# Designing a minibinder for diphthine--ammonia ligase

The target is diphthine--ammonia ligase from Atribacterota.

Target sequence: MPNNDFGKQVFVSFSGGKDSHLSLFRALQEGFRVKALLTMLSDRGDFTAGHRLPLSFLRRQAEAMGIPLFFRHTSWEEYEKHFLEMLLQFREQGFTGGVFGDIDLWPHREWVERMCAQAGLAPHLPLWGKDRLEVASAIIDHGFEAYIVVVKDQFLPPSFLGRRYDRTLVEELRALGVDVCAEEGEFHTVVVNGPTYRYPVDYTFGEVRAEEGYHILTVR

Starting binder: MVKVKITPELLAKLQSQAVEEKLEDPEIRALASSYFLHRRFRGGDIDSVLRDFLRANGHPGDPESVEILKSALESPEFRKAMRRR

Modelled complex:
């Protein structure tokens, strides 16, 4: 028998947005066996802190991709403890590493490396050091269907909510001087289809809400 | 999160050191690592993020200390230096 179980078993740190999807795709291209998506949720509800995506939506994404979703509710104070606990569980289940979508912010990379080292796992950052336009182009060219669902008011007006992440949007972001990858949270996206999907996620956009410094388009 | 001890000495270093010196200081690097993960986790208004971060680390979160952290960690120079390490 050829080495059919030779791929390294990894989890993907999963936000439901464009960067985590591209990093998932890159891991699959590199021959990793992606056996888990990992999402850290607010202990104040069943949603992610940044993307405001509900757990039910994340489950539909995971189901449509055929990859099990693992999640943990946490406060900020216990975030590191709970994250490490999840990684140790993965280690016990035979995982050899984790995949993260960070591009070039060293404080995030150093944290990821420390957490993985403590769990005996290898960190994989397939987008690290890539050019912003290269990353944006890869998301679009590989066919990920992504929409803006959060904008930080200092960078983008609420009229950007619901816009598809396509070449026109990327050109507009560049013209405004906004990071096209939003590595520092200038905006957040949700992905509903792409090369990692067996079928698209059913979705509905709802109300726009204002929160302190942000506008958020609900997605169900 | 492992708490970062936020002392008057640390705040003074943030006010006085050049960005290059800050990046070589292990205490400031630990602060930055913790802060930017917190910022991603909590989200929202930067002043509120800074205040909550200070309070989560046992500091009162007074406006003066918020401004010290903001001026140091959210400056364009520091943000640019956070990349490509």
């Amino acid at each position: 028998m050829p080495n059919n179980d030779f791929g390294k078993q990894v989890f993907v740190s999963f936000s439901g947005g464009k960067d985590s999807h591209l990093s998932l795709f890159r891991a699959l291209q590199e021959g990793f066996r992606v056996k888990a998506l990992l999402t850290m949720l607010s202990d104040r509800g069943d949603f992610t802190a940044g993307h405001r995506l509900p757990l039910s939506f994340l489950r539909r994404q995971a189901e449509a991709m055929g990859i099990p979703l693992f999640f943990r509710h946490t406060s900020w104070e216990e975030y590191e403890k709970h994250f490490l606990e999840m990684l140790l569980q993965f280690r016990e289940q035979g995982f050899t590493g984790g995949v993260f979508g960070d591009i070039d912010l060293w404080p995030h990379r150093e944290w990821v490396e420390r957490m993985c080292a403590q769990a005996g796992l290898a960190p994989h950052l397939p987008l690290w050091g890539k050019d912003r336009l290269e990353v944006a182009s890869a998301i679009i060219d590989h066919g990920f269907e992504a929409y803006i669902v959060v904008v930080k008011d200092q960078f983008l007006p609420p009229s950007f909510l619901g816009r598809r992440y396509d070449r026109t949007l990327v050109e507009e972001l560049r013209a405004l001087g906004v990071d096209v990858c939003a590595e520092e949270g200038e905006f957040h996206t949700v992905v509903v289809n792409g090369p990692t999907y067996r079928y698209p996620v059913d979705y509905t956009f709802g109300e726009v809400r204002a929160e302190e410094g942000y506008h958020i388009l609900t997605v169900r | 999160m492992v708490k970062v001890k936020i002392t008057p000495e640390l705040l003074a270093k943030l006010q006085s050191q050049a960005v290059e010196e800050k990046l070589e200081d292990p205490e400031i690097r630990a602060l930055a690592s913790s802060y930017f993960l917190h910022r991603r986790f909590r989200g929202g208004d930067i002043d509120s993020v800074l205040r909550d971060f200070l309070r989560a680390n046992g500091h009162p979160g007074d406006p003066e200390s918020v401004e010290i952290l903001k001026s140091a960690l959210e400056s364009p120079e520091f943000r640019k230096a956070m990349r490509r390490r």

All structures and binding effects here are computed estimates that only experiments could confirm.

## The periphery and the charged contacts

Design 1. Binder Gln17, in a loop, and Asp47, in helix 4, make no steady contact with the target. Would you rate Q17M with D47E as positive, negative or null for affinity?

Result: Null, the prediction suggests. Neither new side chain engages the target, which probably explains the tie, although binder Met1 now touches target Trp111. The starting binder remains the template, the best design so far.

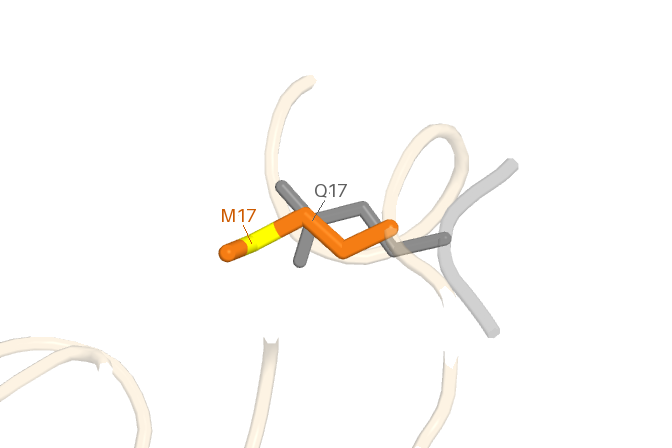
Q17M, with no target residue near enough to draw; close-ups show old side chains in gray, new ones in orange and target residues in blue. Each close-up shows one of several predicted models, with close polar atoms joined by dashes; the text counts only contacts that most of the models share.

Design 2. Binder Lys3 has no stable contact, while Arg39 in helix 3 sits near the like-charged target Lys152. Would K3R with R39L give a stronger or weaker binder?

Result: Neither; predicted binding is comparable, and the template stays. Neither new residue holds a contact. The charge repulsion goes, but so do hydrogen bonds to target Trp76 and Glu77, so the effects may cancel.

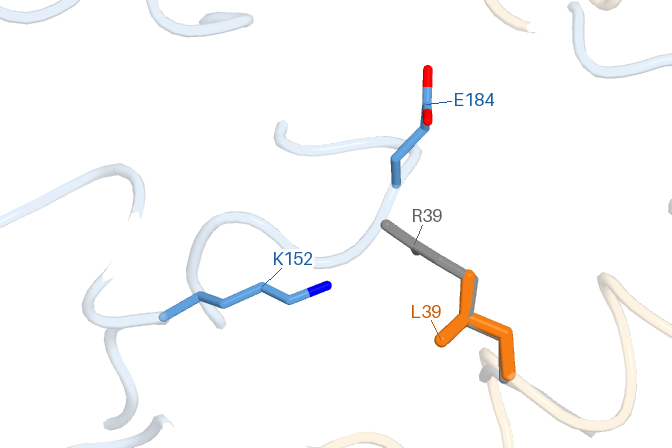
R39L with target Lys152 and Glu184.

Design 3. Binder His38 in helix 3 stacks against and hydrogen-bonds to target Trp76. Arg83, in the binder's tail, lies against target Asp104 and Leu105, near Arg132, and forms a salt bridge with Glu184. Is H38Y with R83A favourable or unfavourable for binding?

Result: Neither; it looks neutral in the model and is not kept. Tyr38 rests on Trp76 without the hydrogen bond, and Ala83 only grazes Asp104. A tie could mean two harmless mutations or two opposing ones.

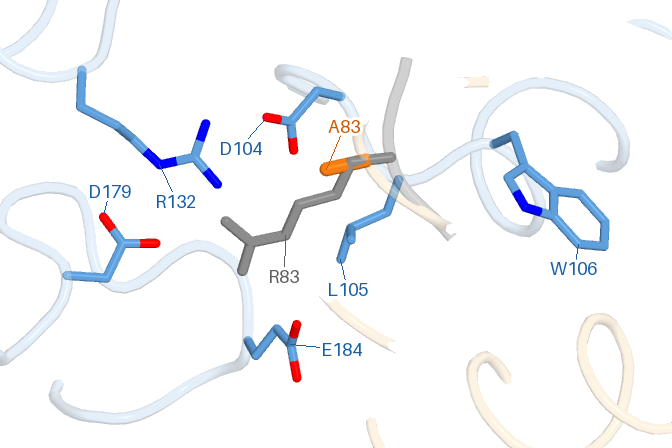
R83A with target Asp104, Leu105, Arg132 and Glu184.

## Around Tyr214 and Trp76

Design 4. Binder Gly44, in the loop after helix 3, hydrogen-bonds to target Tyr214 through its backbone. How would you rate G44V for affinity?

Result: Negative, by prediction, so glycine stays. Val44 trades the hydrogen bond for packing against Tyr214, and binder Phe36 slips off target Pro107. The loop may need a backbone shape that glycine adopts more easily.

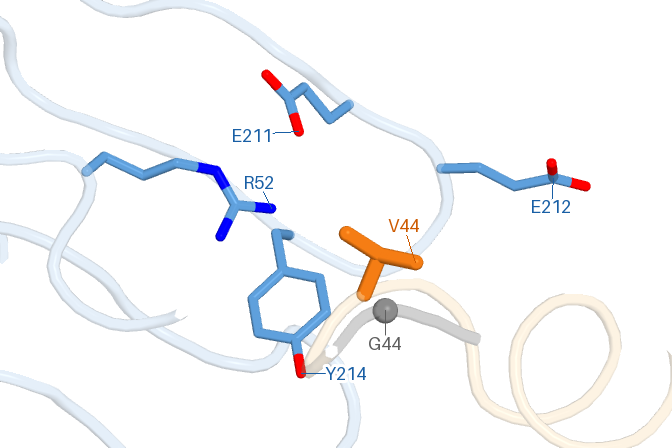
G44V with target Glu212 and Tyr214.

Design 5. Binder Ala32 in helix 3 brushes target Trp106 and Pro107, and Ala56 in helix 4 brushes Trp76 and Glu77. Would A32E with A56V strengthen or weaken binding?

Result: Much weaker in the prediction, and the pair is dropped. No reliable bound arrangement emerges, so there are no new contacts to read. One or both sites may lack room for more than alanine.

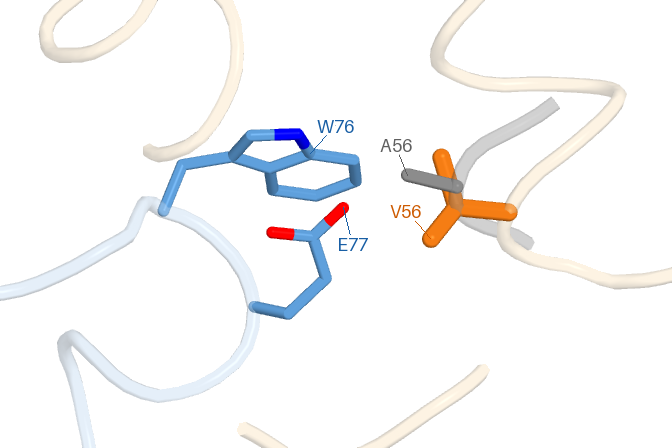
A56V with target Trp76 and Glu77.

Design 6. Binder His38 still packs against and hydrogen-bonds to target Trp76. Is H38Y alone favourable or unfavourable?

Result: Favourable, as computed, and this becomes the template. Tyr38 keeps only the packing, so a larger aromatic face seems to be worth more than the hydrogen bond. This also suggests that R83A cancelled the benefit in design 3.

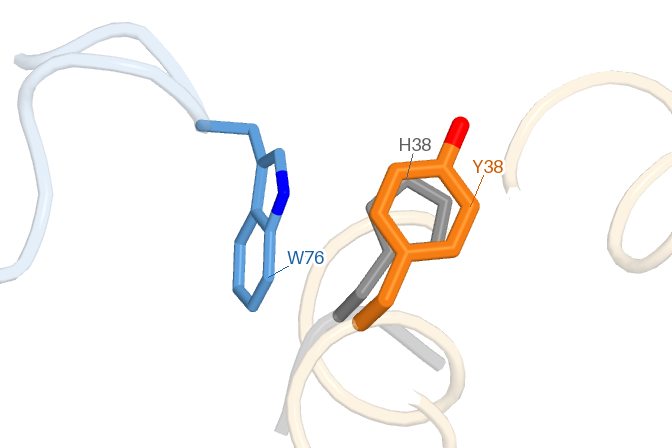
H38Y with target Trp76.

## The Asp104 to Glu110 stretch and the Glu212 edge

Design 7. Binder Arg83 forms salt bridges with target Asp104 and Glu184, and Arg85 lies on Trp106. Is R83N with R85Y positive, negative or null for affinity?

Result: Negative, the model indicates; both arginines stay. Asn83 still touches Asp104 and Tyr85 still touches Trp106, but the salt bridges vanish, as does a backbone hydrogen bond between binder Met82 and Trp106. Losing positive charge beside acidic residues is a plausible cause, consistent with R83A.

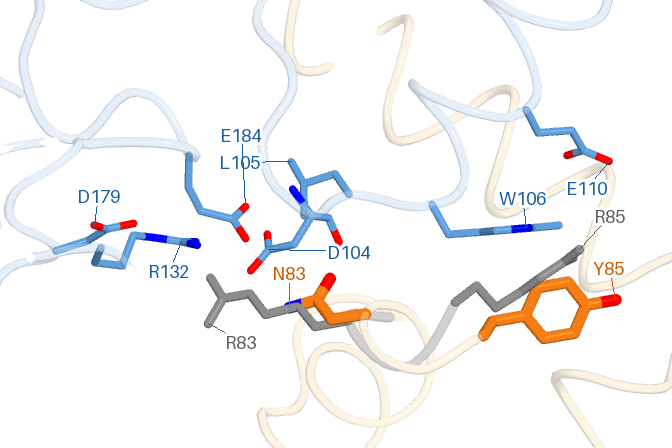
R83N and R85Y with target Asp104, Trp106 and Glu184.

Design 8. Binder Arg29 in helix 3 lies along target Trp106 and pairs with Glu110, while Ser48 in helix 4 just reaches Glu212. Would R29L with S48H make a stronger or weaker binder?

Result: Weaker, as predicted by the model, so the template holds. Leu29 preserves the Trp106 packing but cannot form the salt bridge. His48 packs against and hydrogen-bonds to Glu212, perhaps too little to compensate.

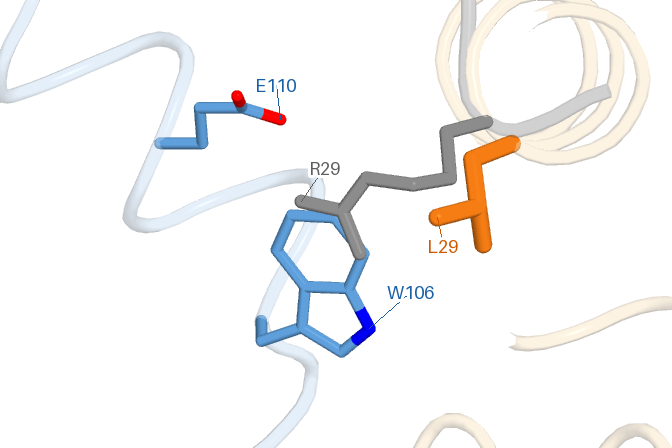
R29L with target Trp106 and Glu110.

Design 9. In this template, binder Ser34 in helix 3 only skims target Trp76, and Gly44 skims Lys152 and Tyr214. Does S34V with G44M favour binding or not?

Result: Unfavourable in the prediction, and not carried forward. Val34 adds no real contact, and Met44 makes a backbone hydrogen bond to Tyr214. Binder Arg29 loses its salt bridge to target Glu110, and binder Arg42 approaches target Arg44. As with G44V, replacing glycine may disturb the loop, though S34V could contribute.

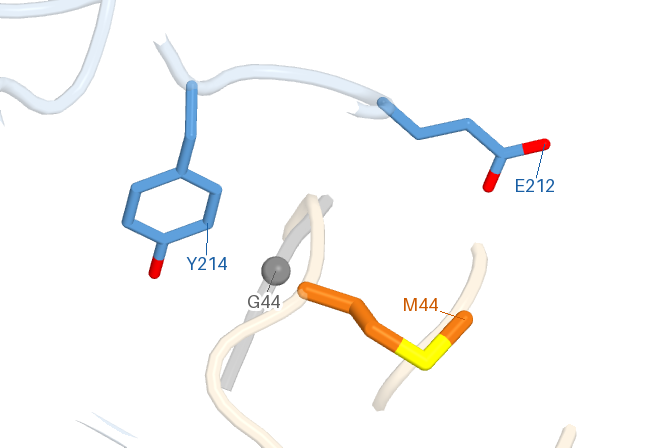
G44M with target Glu212 and Tyr214.

Design 10. Binder Glu24 in helix 2 has no lasting contact, and Phe36 in helix 3 now only grazes target His108. How would you rate E24R with F36S for affinity?

Result: Positive, by prediction, and both mutations enter the template. Ser36 fits against target Pro107 and hydrogen-bonds to His108 through both side chain and backbone, while binder Asp45 gains a backbone bond to target Glu212. A small polar residue probably lets the helix settle closer. Arg24 makes no steady contact, but its share cannot be separated.

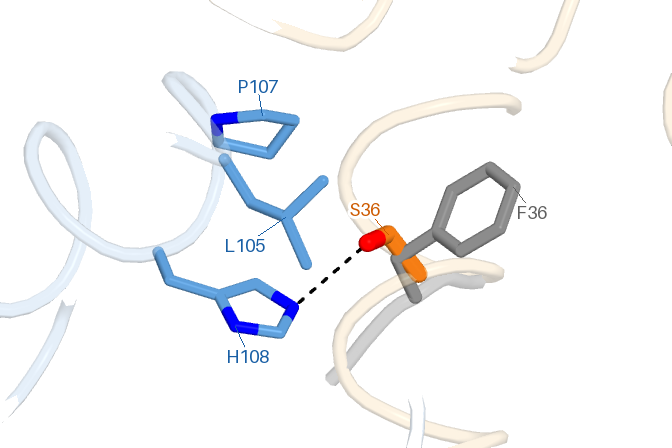
F36S with target Leu105, Pro107 and His108.

Design 11. Binder Ser36 holds target Pro107 and His108. Arg84 in the tail bonds backbone to backbone with target Asp104 and also lies against Trp128 and Gly129. Would S36N with R84K bind more strongly or more weakly?

Result: More weakly, the model estimates, so neither is kept. Asn36 touches Leu105 instead and loses the His108 hydrogen bonds; Lys84 keeps its contacts apart from Gly129. Polarity alone may not suffice at position 36, where serine's small size probably matters too.

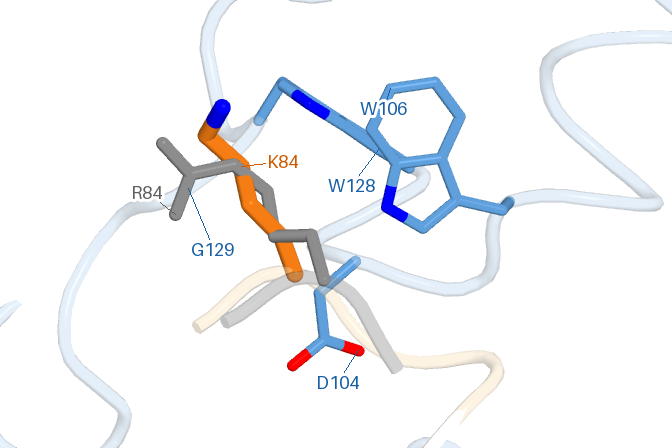
R84K with target Asp104, Trp128 and Gly129.

## The aromatic patch and the surrounding scaffold

Design 12. Binder Met1 nestles among target Trp76, Tyr79, Glu80 and Trp111, with a backbone bond to Glu77. Leu23 in helix 2 lightly touches Trp106. Is M1E with L23E favourable or unfavourable?

Result: Unfavourable, as modelled, and the template is unchanged. Binder Glu1 makes only a backbone hydrogen bond to target Glu80, and Glu23 has no steady partner. The binder shifts: its Val2 takes over some of the packing, but Ser36 loses Pro107 and His108. Carboxylates probably suit these aromatic surfaces poorly.

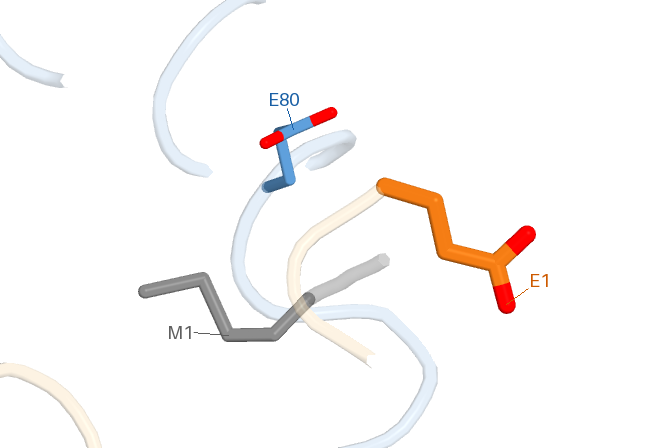
M1E with target Glu80, the old binder superimposed on the new pose.

Design 13. Neither binder Gln17 nor Phe78, in helix 6, has a steady target contact. Would you rate Q17M with F78M as positive, negative or null?

Result: Positive, according to the prediction, making this the template. Neither methionine engages the target, though binder Leu23 now packs against target Trp106. The contacts do not really explain the gain. Q17M was part of a tie in design 1, which hints at F78M without isolating it.

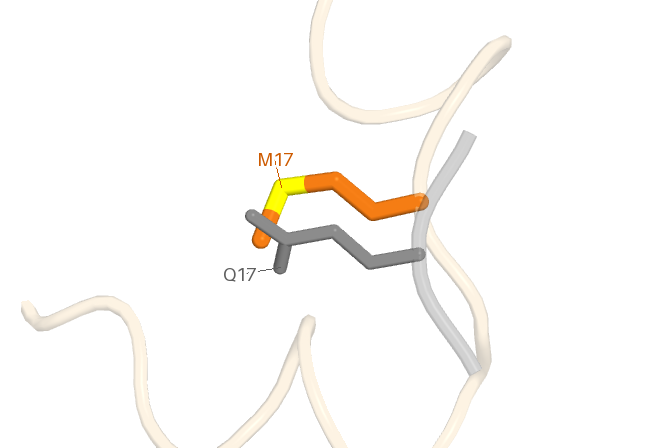
Q17M, with no target residue close enough to show.

Design 14. Binder Leu37 in helix 3 sits against target Trp76, His108 and Trp111. Would L37V give a stronger or weaker binder?

Result: Far weaker, as computed, so leucine stays. Val37 touches the same residues and Tyr79 as well, but binder Met1 loses Tyr79, Trp111 and its backbone bond to Trp76. Shorter, β-branched valine probably fills the site less well and is less suited to a helix.

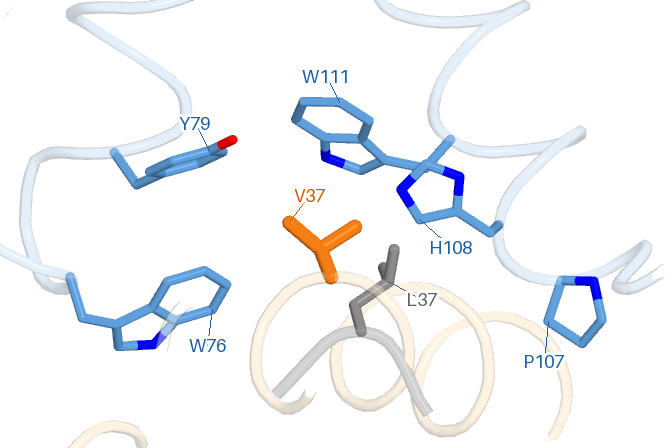
L37V with target Trp76, Tyr79, His108 and Trp111.

Design 15. Binder Leu37 occupies that same site, and neighbouring Tyr38 rests on target Trp76. Is L37A with Y38R favourable or unfavourable?

Result: Strongly unfavourable in the model, and not adopted. Ala37 retains only Trp111, while Arg38 still lies on Trp76. The binder moves, and its Met1 loses Trp76 and Glu77. Underfilling at position 37 would fit the L37V result, although Y38R may add to the loss.

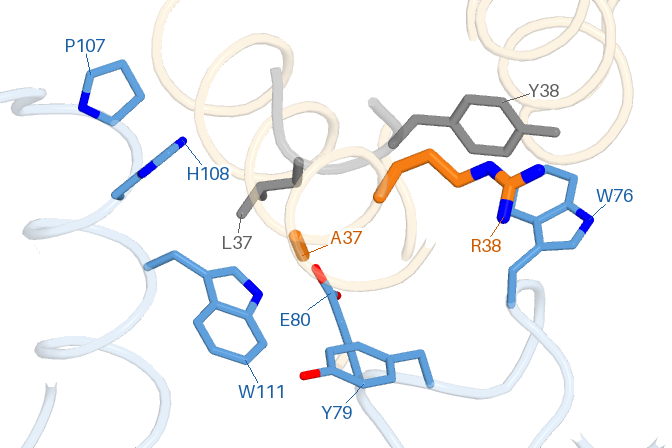
L37A and Y38R with target Trp76, His108 and Trp111.

## What the target wants

The best binder is design 13, carrying Q17M, E24R, F36S, Y38 from H38Y, and F78M. It is predicted to bind far better than the start, with a confidently modelled interface.

Final binder: MVKVKITPELLAKLQSMAVEEKLRDPEIRALASSYSLYRRFRGGDIDSVLRDFLRANGHPGDPESVEILKSALESPEMRKAMRRR

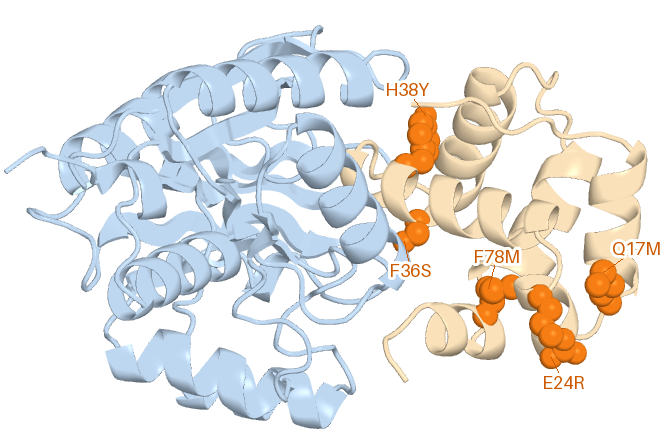
The final complex, with the target in pale blue, the binder in pale orange and side chains that differ from the start as orange spheres.

The predictions favour hydrophobic cover for the target's aromatic patch of Trp76, Tyr79 and Trp111, supplied by binder Met1, Leu37, Tyr38 and Phe41. Single mutations support leucine over valine at 37 and tyrosine over histidine at 38; Phe41 is never varied.

Paired mutations suggest a small hydrogen-bonding serine at binder position 36, facing target Pro107 and His108. They also point to arginine at 29, for target Trp106 and Glu110, and at 83, for Asp104 and Glu184. In the final model, binder Arg40 pairs with target Asp102, and the backbones of Met82 and Arg84 bond to target Trp106 and Asp104.

The predictions argue against shrinking binder Leu37 or replacing Gly44 and, less cleanly, against enlarging Ala32 and Ala56 together or placing glutamates at 1 and 23.